Researcher: The target is a MurR/RpiR family transcriptional regulator from Shinella, possibly one domain of it.

Target sequence: MEQPRDLAALKSAIASRLIALSDHHHRIARVAFERPEVIAFGTASSVAALFAVSPSTVIRLTKALGFVRFRDFRTLFREHLRRAAAGRRAIL

Starting nanobody, numbered sequentially: QVQLVESGGGLVQAGDSLRLSCAASGRTSELLFMGWFRQAPGKERERVASINLRTGSTDYADSVKGRFTISRDNAKRTLYLQMNTLKPEDTAVYYCAAFSRFLKLYWGQGTQVTVSS

Predicted structure:
């Protein structure tokens, strides 16, 4: 069975500063982890508008985190939300 | 899968130098970031230095800037930490860490560095 990609490991790598981000990028990443739907249902443009930055700033963040494209970064957050929803159903 | 093994720790006197090595094995081509961390007794683990393996960009904790240098040898898949002008407060277990493109975080078992006055 294929191991799902884990948002927690990315969050840990950023929080520990193994992945060093600029202050601007760190602020965006923090909000993304607090409100994953912002990324999961967004575009580079919509996320940029939320933080009053250019879309190219959002693209640079996704590349700084090791993703090739914004949609690859977004897919991680969509998978995270799907797993959270599935876990809630299993408990109920 | 990636395994990380640290070596080069030991007991030295203040002012001495040491070089730590971290040998990475397994699917090391998937690694994007590596770094050195340390944990002194009673303290939380802290980042010492990190490197972006794609760009070569490095970042250091303020407490080690100018004294420590992170580097790597891609041919041997080894990460280094050159530690110069060691101080007793550098005493800690030093850990190698790596982060892969598949969002996996790897840790070594650690190597002890003890700096006596």
């Amino acid at each position: 069975m294929e191991q799902p990609r884990d948002l927690a490991a990315l969050k840990s790598a950023i929080a520990s500063r193994l992945i060093a981000l600029s202050d601007h990028h760190h602020r965006i990443a923090r909000v993304a982890f607090e409100r994953p739907e912002v990324i999961a249902f967004g575009t580079a443009s919509s996320v940029a508008a939320l933080f009053a930055v250019s879309p190219s700033t959002v693209i640079r963040l996704t590349k700084a985190l090791g993703f090739v494209r914004f949609r690859d970064f977004r897919t991680l957050f969509r998978e995270h939300l799907r797993r959270a929803a599935a876990g809630r159903r299993a408990i109920l | 899968q990636v395994q990380l093994v640290e070596s080069g720790g030991g007991l030295v006197q203040a002012g001495d130098s040491l070089r730590l090595s971290c040998a990475a094995s397994g699917r090391t081509s998937e690694l994007l970031f590596m770094g050195w961390f340390r944990q002194a007794p009673g303290k939380e683990r802290e980042r010492v230095a990190s490197i972006n393996l794609r760009t070569g960009s490095t970042d250091y904790a303020d407490s080690v800037k100018g004294r420590f240098t992170i580097s790597r040898d891609n041919a041997k898949r080894t990460l280094y930490l050159q530690m110069n002008t060691l101080k007793p407060e550098d005493t800690a277990v030093y850990y190698c860490a790596a982060f892969s493109r598949f969002l996996k975080l790897y840790w070594g078992q650690g190597t002890q560095v003890t700096v006596s006055s």

Modeller: All structures and outcomes here come from a structural model, so they are plausible predictions that remain unverified.

Researcher: What do the nanobody substitutions E30R in CDR1 and S100T and F102R in CDR3 do?

Modeller: Together they are computed to be favorable and become the working design. Glu30 had no lasting contact, and Phe102 only grazed the target's Arg5. Both new arginines form salt bridges with target Glu2, and Arg102 also hydrogen-bonds to Gln3's backbone and packs against Arg5 despite their like charges. Binder Asp59 gains a salt bridge to target Arg17, while position 100 stays uninvolved. Charge pairing plausibly helps, though no substitution is isolated.

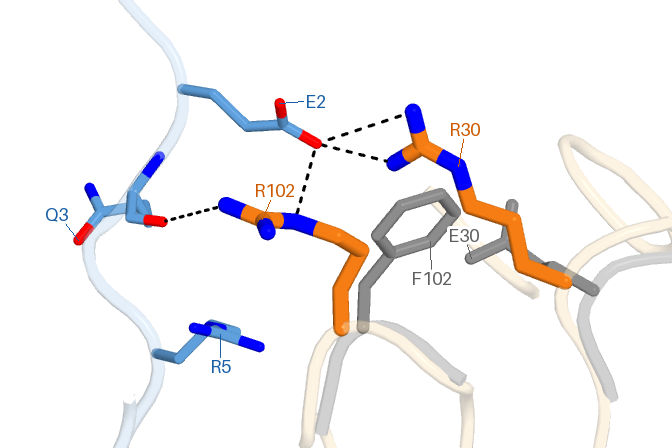
F102R and E30R beside target Glu2, Gln3 and Arg5, with old side chains gray, new ones orange and target residues blue. Here and below, any dashes link polar atoms that lie close in one sampled model; only those that persist from model to model count as bonds in the text.

Researcher: How about F33I in CDR1 with D59P in CDR2?

Modeller: That pair is predicted to be very harmful. Ile33 keeps the phenylalanine's contact with target Ile19 and adds Leu18. Pro59 still rests on target Ala20 but loses the salt bridge to Arg17. The missing ring, the missing charge or proline's backbone constraints could be responsible.

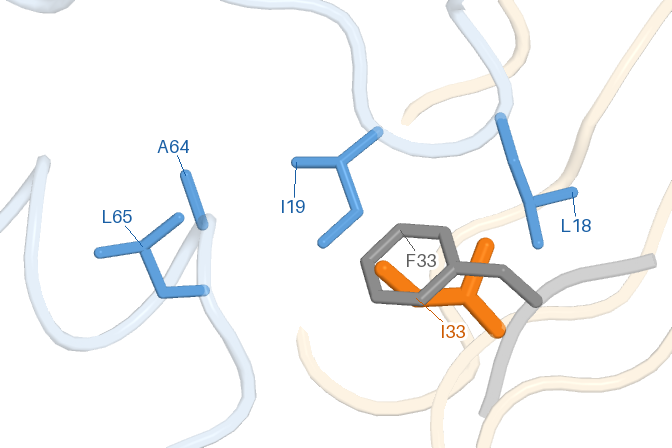
F33I with target Leu18, Ile19, Ala64 and Leu65.

Researcher: And R30G with A97V and L103W in CDR3?

Modeller: The combination is computed to be strongly unfavorable. Gly30 gives up the salt bridge to target Glu2, and Val97, like alanine, only brushes Leu18. Leu103 lay against target Arg5, Phe67 and Leu76; tryptophan leaves Arg5 and adds Asp6, Leu7, Leu10 and Phe77. Binder Arg47 also loses its hydrogen bond to target Arg17's backbone. Broader packing apparently does not offset the losses.

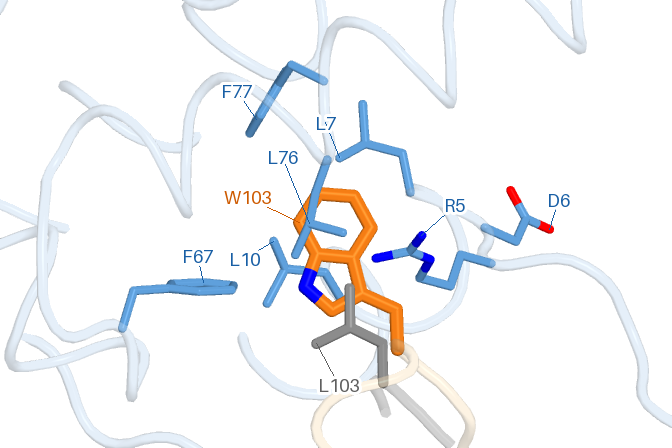
L103W among target Arg5, Asp6, Leu7, Leu10, Phe67, Leu76 and Phe77.

Researcher: What happens with R54H in CDR2 and L103A?

Modeller: They are predicted to be harmful. His54 loses a marginal contact with target Lys63, and Ala103 reaches only Leu76. Alanine is probably too short for this largely hydrophobic patch, though the histidine may contribute.

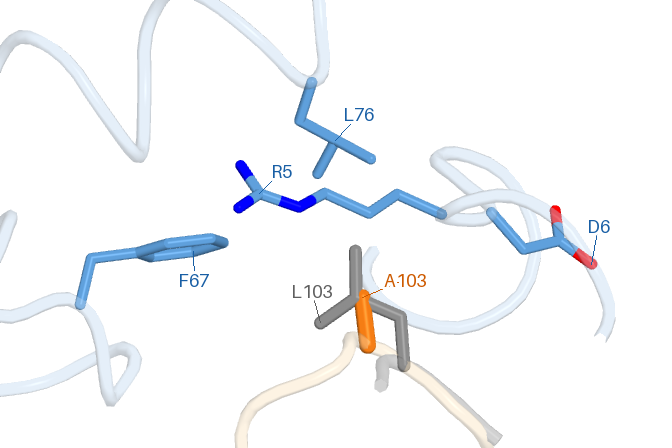
L103A near target Arg5, Asp6, Phe67 and Leu76.

Researcher: Take M34Y in CDR1, S50Y in CDR2 and R102K.

Modeller: This set is computed to be unfavorable, and the nanobody docks differently. Ser50 sat against target Leu18, whereas Tyr50 packs on Glu37 and Phe41 and hydrogen-bonds to Glu37. Tyr34 loses methionine's faint touch on Leu18, and Lys102 keeps none of arginine's contacts. With the whole pose shifted, this says little about lysine itself.

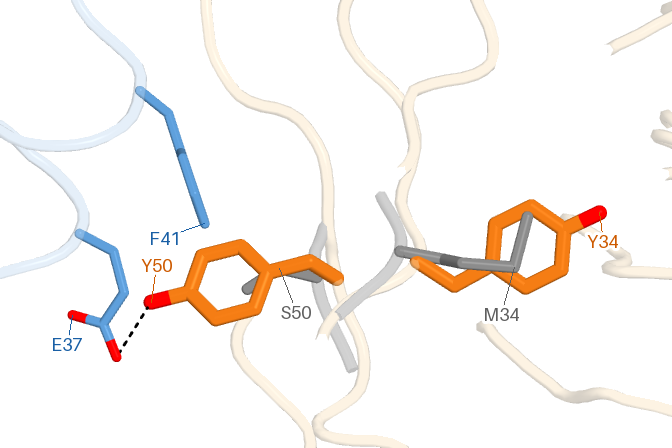
S50Y and M34Y with target Glu37 and Phe41, the old binder laid onto the new pose.

Researcher: What about D59L with L105K in CDR3?

Modeller: They are predicted to be severely harmful, and the model cannot place the nanobody reliably. Leucine removes the charge that paired with target Arg17, while lysine puts a charge where Leu105 skimmed target Ala9, Ser12 and Leu18. Either might be costly, but there are no dependable new contacts to judge from.

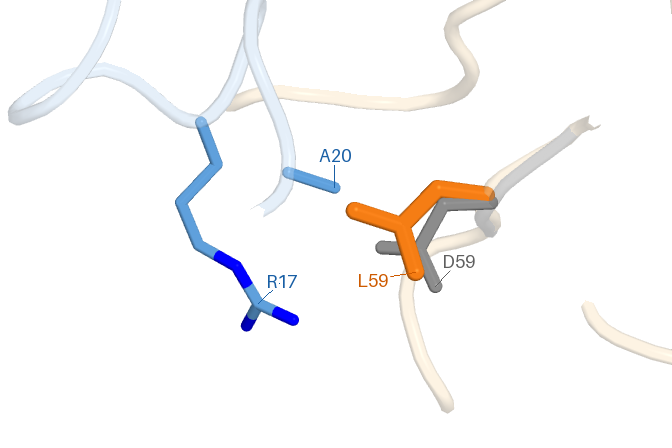
D59L near target Arg17 and Ala20, the variant laid onto the earlier design's pose.

Researcher: How does L32N in CDR1 fare with R102F?

Modeller: The pair is predicted to be harmless but no real gain, so the working design stays. Leu32 grazed target Leu65 and Gly66; Asn32 hydrogen-bonds to Gly66's backbone, and binder Phe33 now packs on both residues. However, Phe102 only brushes target Glu2 and Arg5, losing arginine's polar bonds, and binder Asp59 loses its salt bridge. Gains and losses may cancel.

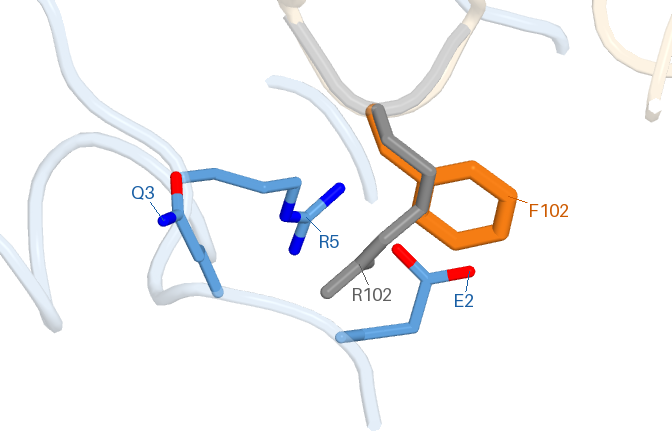
R102F beside target Glu2, Gln3 and Arg5.

Researcher: And L32N alone?

Modeller: Alone it is computed to be favorable, and it joins the working design. Asn32 again bonds to target Gly66, with binder Phe33 settling against Leu65 and Gly66. A small amide seems to suit this exposed backbone better than leucine does. Since this variant differs from the previous round's only at binder position 102, arginine appears preferable to phenylalanine there.

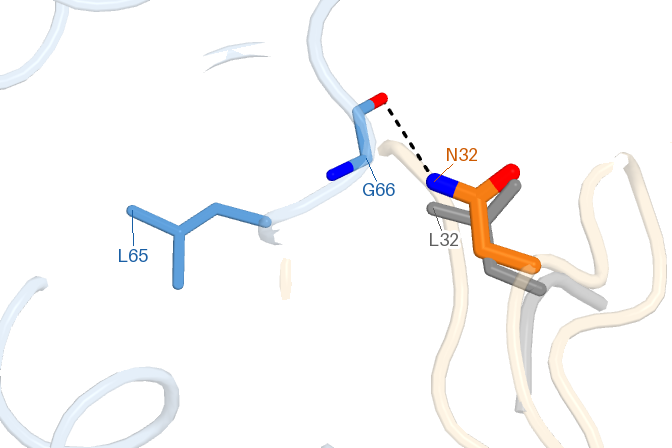
L32N with target Leu65 and Gly66.

Researcher: What comes of T55Y in CDR2 with F99L in CDR3?

Modeller: These are predicted to be helpful, and both are carried forward. Thr55 had no stable partner, but Tyr55 packs on target Lys63 and hydrogen-bonds to Phe67's backbone, while binder Arg54 gains contact with Val68. Phe99 covered target Ala9, Leu10, Ala13, Leu18 and Ile19; leucine keeps only Ile19. The tyrosine's reach is a plausible explanation, but the two effects are not separated.

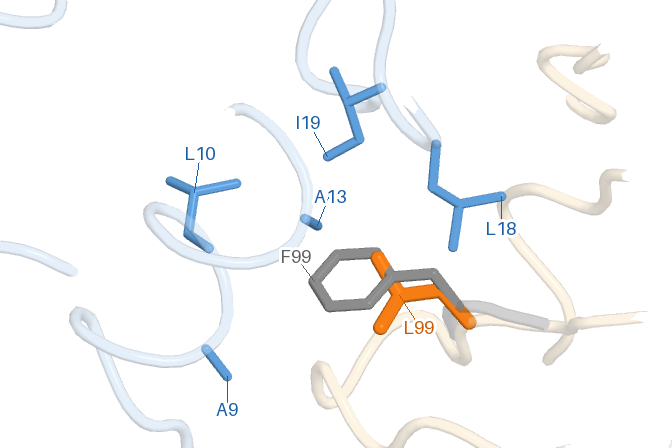
F99L near target Ala9, Leu10, Ala13, Leu18 and Ile19.

Researcher: Does R27L in CDR1 matter?

Modeller: It is computed to be about neutral and is not kept. Arg27 only flanked target Glu2, and leucine makes no lasting contact, which suggests a peripheral position.

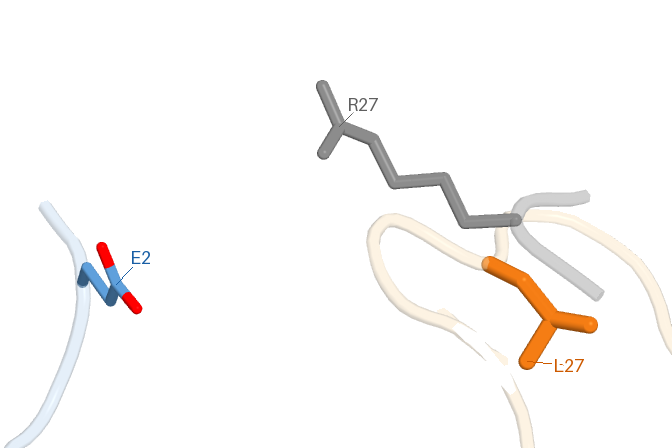
R27L near target Glu2.

Researcher: What does F33Y do?

Modeller: This substitution is computed to be strongly unfavorable. Tyr33 retains target Leu18 and Ile19 and hydrogen-bonds to Ala64's backbone, but loses Leu65 and Gly66. Binder Asn32 and Arg102 lose their bonds to the target's backbone, and Arg54 leaves target Val68. Accommodating the hydroxyl probably shifts the ring and its neighbours, costing more than the new bond returns.

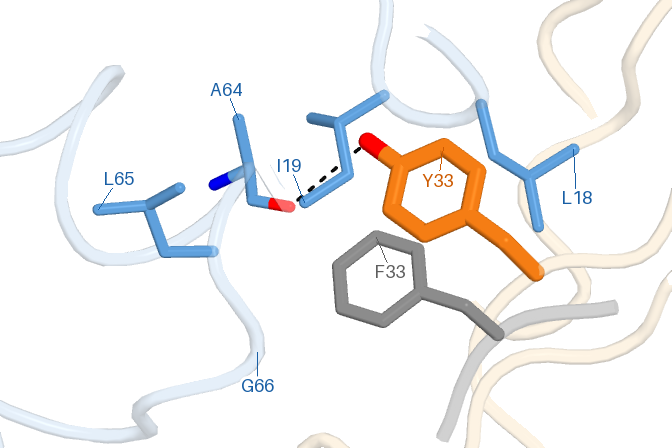
F33Y among target Leu18, Ile19, Ala64, Leu65 and Gly66.

Researcher: Suppose L99F and R102F restore both starting phenylalanines.

Modeller: Restoring them is predicted to be harmful. Phe99 regains its broad packing from target Ala9 to Ile19, but Phe102 only skims Met1 and Arg5, without the Glu2 salt bridge or Gln3 hydrogen bond. That fits the earlier preference for Arg102 and leaves position 99 unresolved.

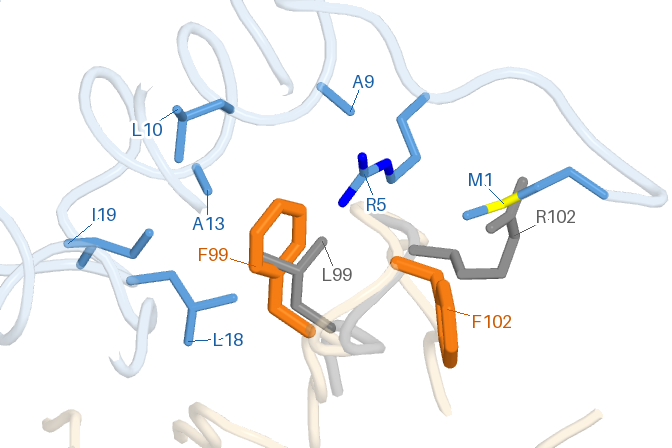
L99F and R102F with target Met1, Arg5, Ala9, Leu10, Ala13, Leu18 and Ile19.

Researcher: How about G35D in CDR1 with D59S?

Modeller: The result is computed to be highly unfavorable, with no trustworthy docking. Gly35 lay just beside target Leu18, and Asp59 now rested only on Ala20. A carboxylate pressed toward leucine would be a poor match, although the serine could also matter.

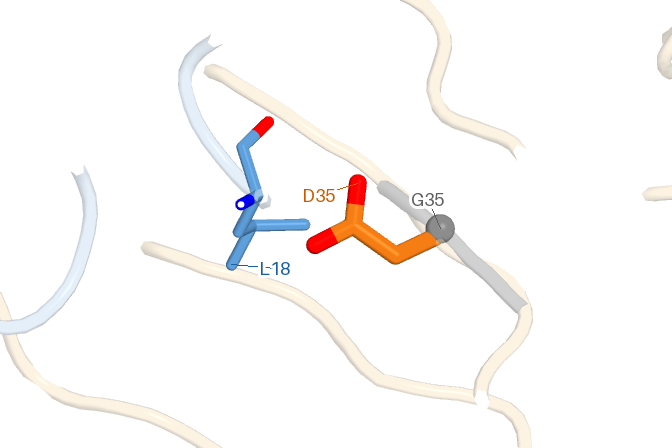
G35D near target Leu18, the variant laid onto the earlier design's pose.

Researcher: And R30H together with F33Y?

Modeller: They are predicted to be very harmful. His30 loses what had become a slight contact with target Glu2, and binder Arg47 loses its bond to Arg17. Tyr33 again trades target Leu65 and Gly66 for a bond to Ala64. Given its effect alone, the tyrosine could account for the outcome.

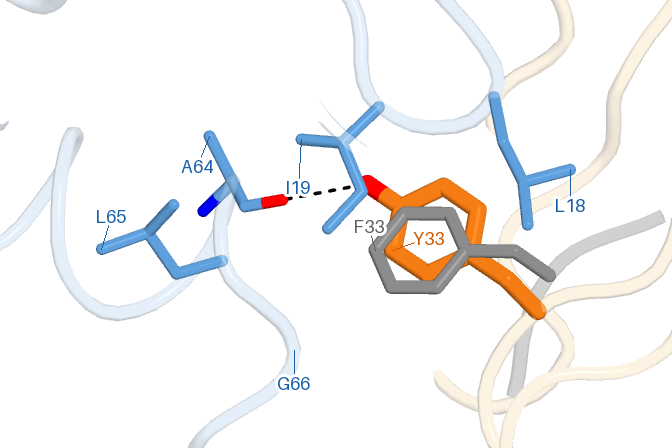
F33Y with target Leu18, Ile19, Ala64, Leu65 and Gly66.

Researcher: What about G35V by itself?

Modeller: It is computed to be strongly unfavorable. Valine packs on target Leu18, which glycine hardly reached, but binder Phe33 and Ser50 lose that leucine, and Phe37 loses target Ser16. Glycine seems to leave room for Leu18 to nestle in, which would also fit the aspartate result.

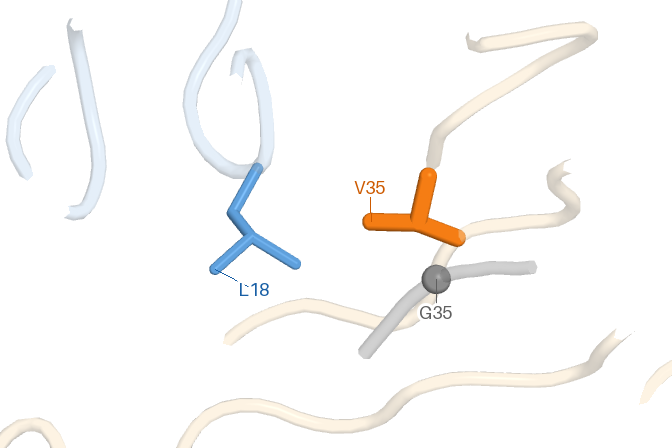
G35V beside target Leu18.

Researcher: What do F33N and R102V do?

Modeller: Jointly they are predicted to be severely harmful. Of the phenylalanine's target partners, Asn33 keeps only Leu18, and Val102 packs on Arg5 with no bonds to Glu2 or Gln3. Binder Asn32 also loses its bond to target Gly66. Both hydrophobic packing and polar anchoring shrink, so either substitution may be responsible.

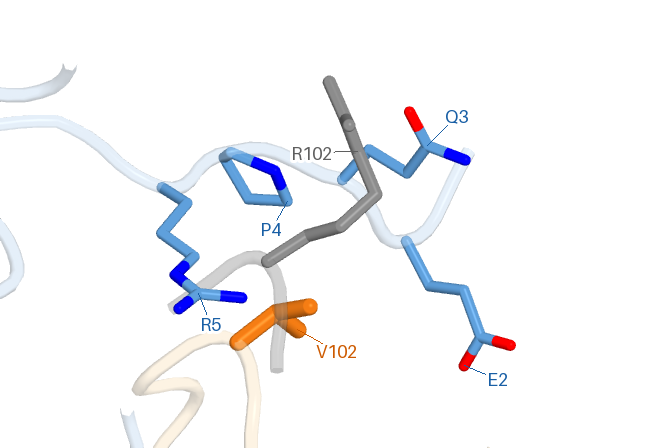
R102V near target Glu2, Gln3, Pro4 and Arg5.

Researcher: Which design is best overall?

Modeller: The working design carrying E30R, L32N, T55Y, F99L, S100T and F102R. It is computed to be far more favorable than the start, with a confidently modelled interface.

Final sequence: QVQLVESGGGLVQAGDSLRLSCAASGRTSRLNFMGWFRQAPGKERERVASINLRYGSTDYADSVKGRFTISRDNAKRTLYLQMNTLKPEDTAVYYCAALTRRLKLYWGQGTQVTVSS

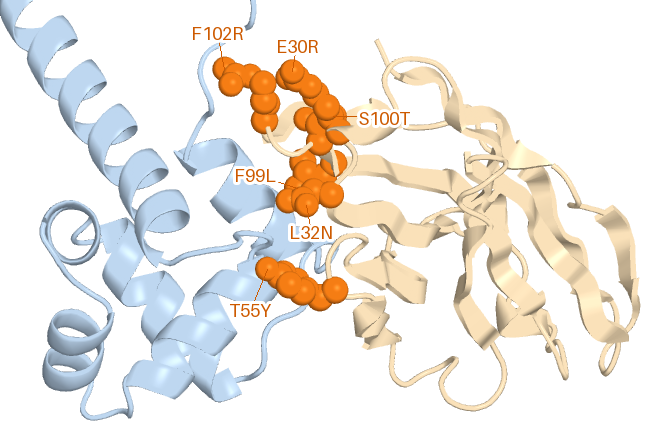
The final complex, with the target pale blue, the binder pale orange and side chains that differ from the start as orange spheres.

Researcher: What does this target want from a binder?

Modeller: The predictions favor a snug seat for the target's Leu18 and Ile19, formed by binder Phe33, Phe37, Ser50 and Leu99, with Gly35 leaving space. Around it, they favor polar groups that reach the target's backbone: binder Asn32 to Gly66, Arg47 to Arg17, Asn52 to Lys63 and Tyr55 to Phe67. Binder Arg102 pairs with target Glu2 and bonds to Gln3, while Leu103 supplies a medium hydrophobic side chain against target Leu10 and Leu76.

They argue against a hydroxyl on the binder's Phe33, added bulk at position 35 and phenylalanine at 102. Replacing binder Asp59 or Leu103 also looks risky, though those changes always came with others. An extra contact is not expected to help if it displaces those already holding the interface together.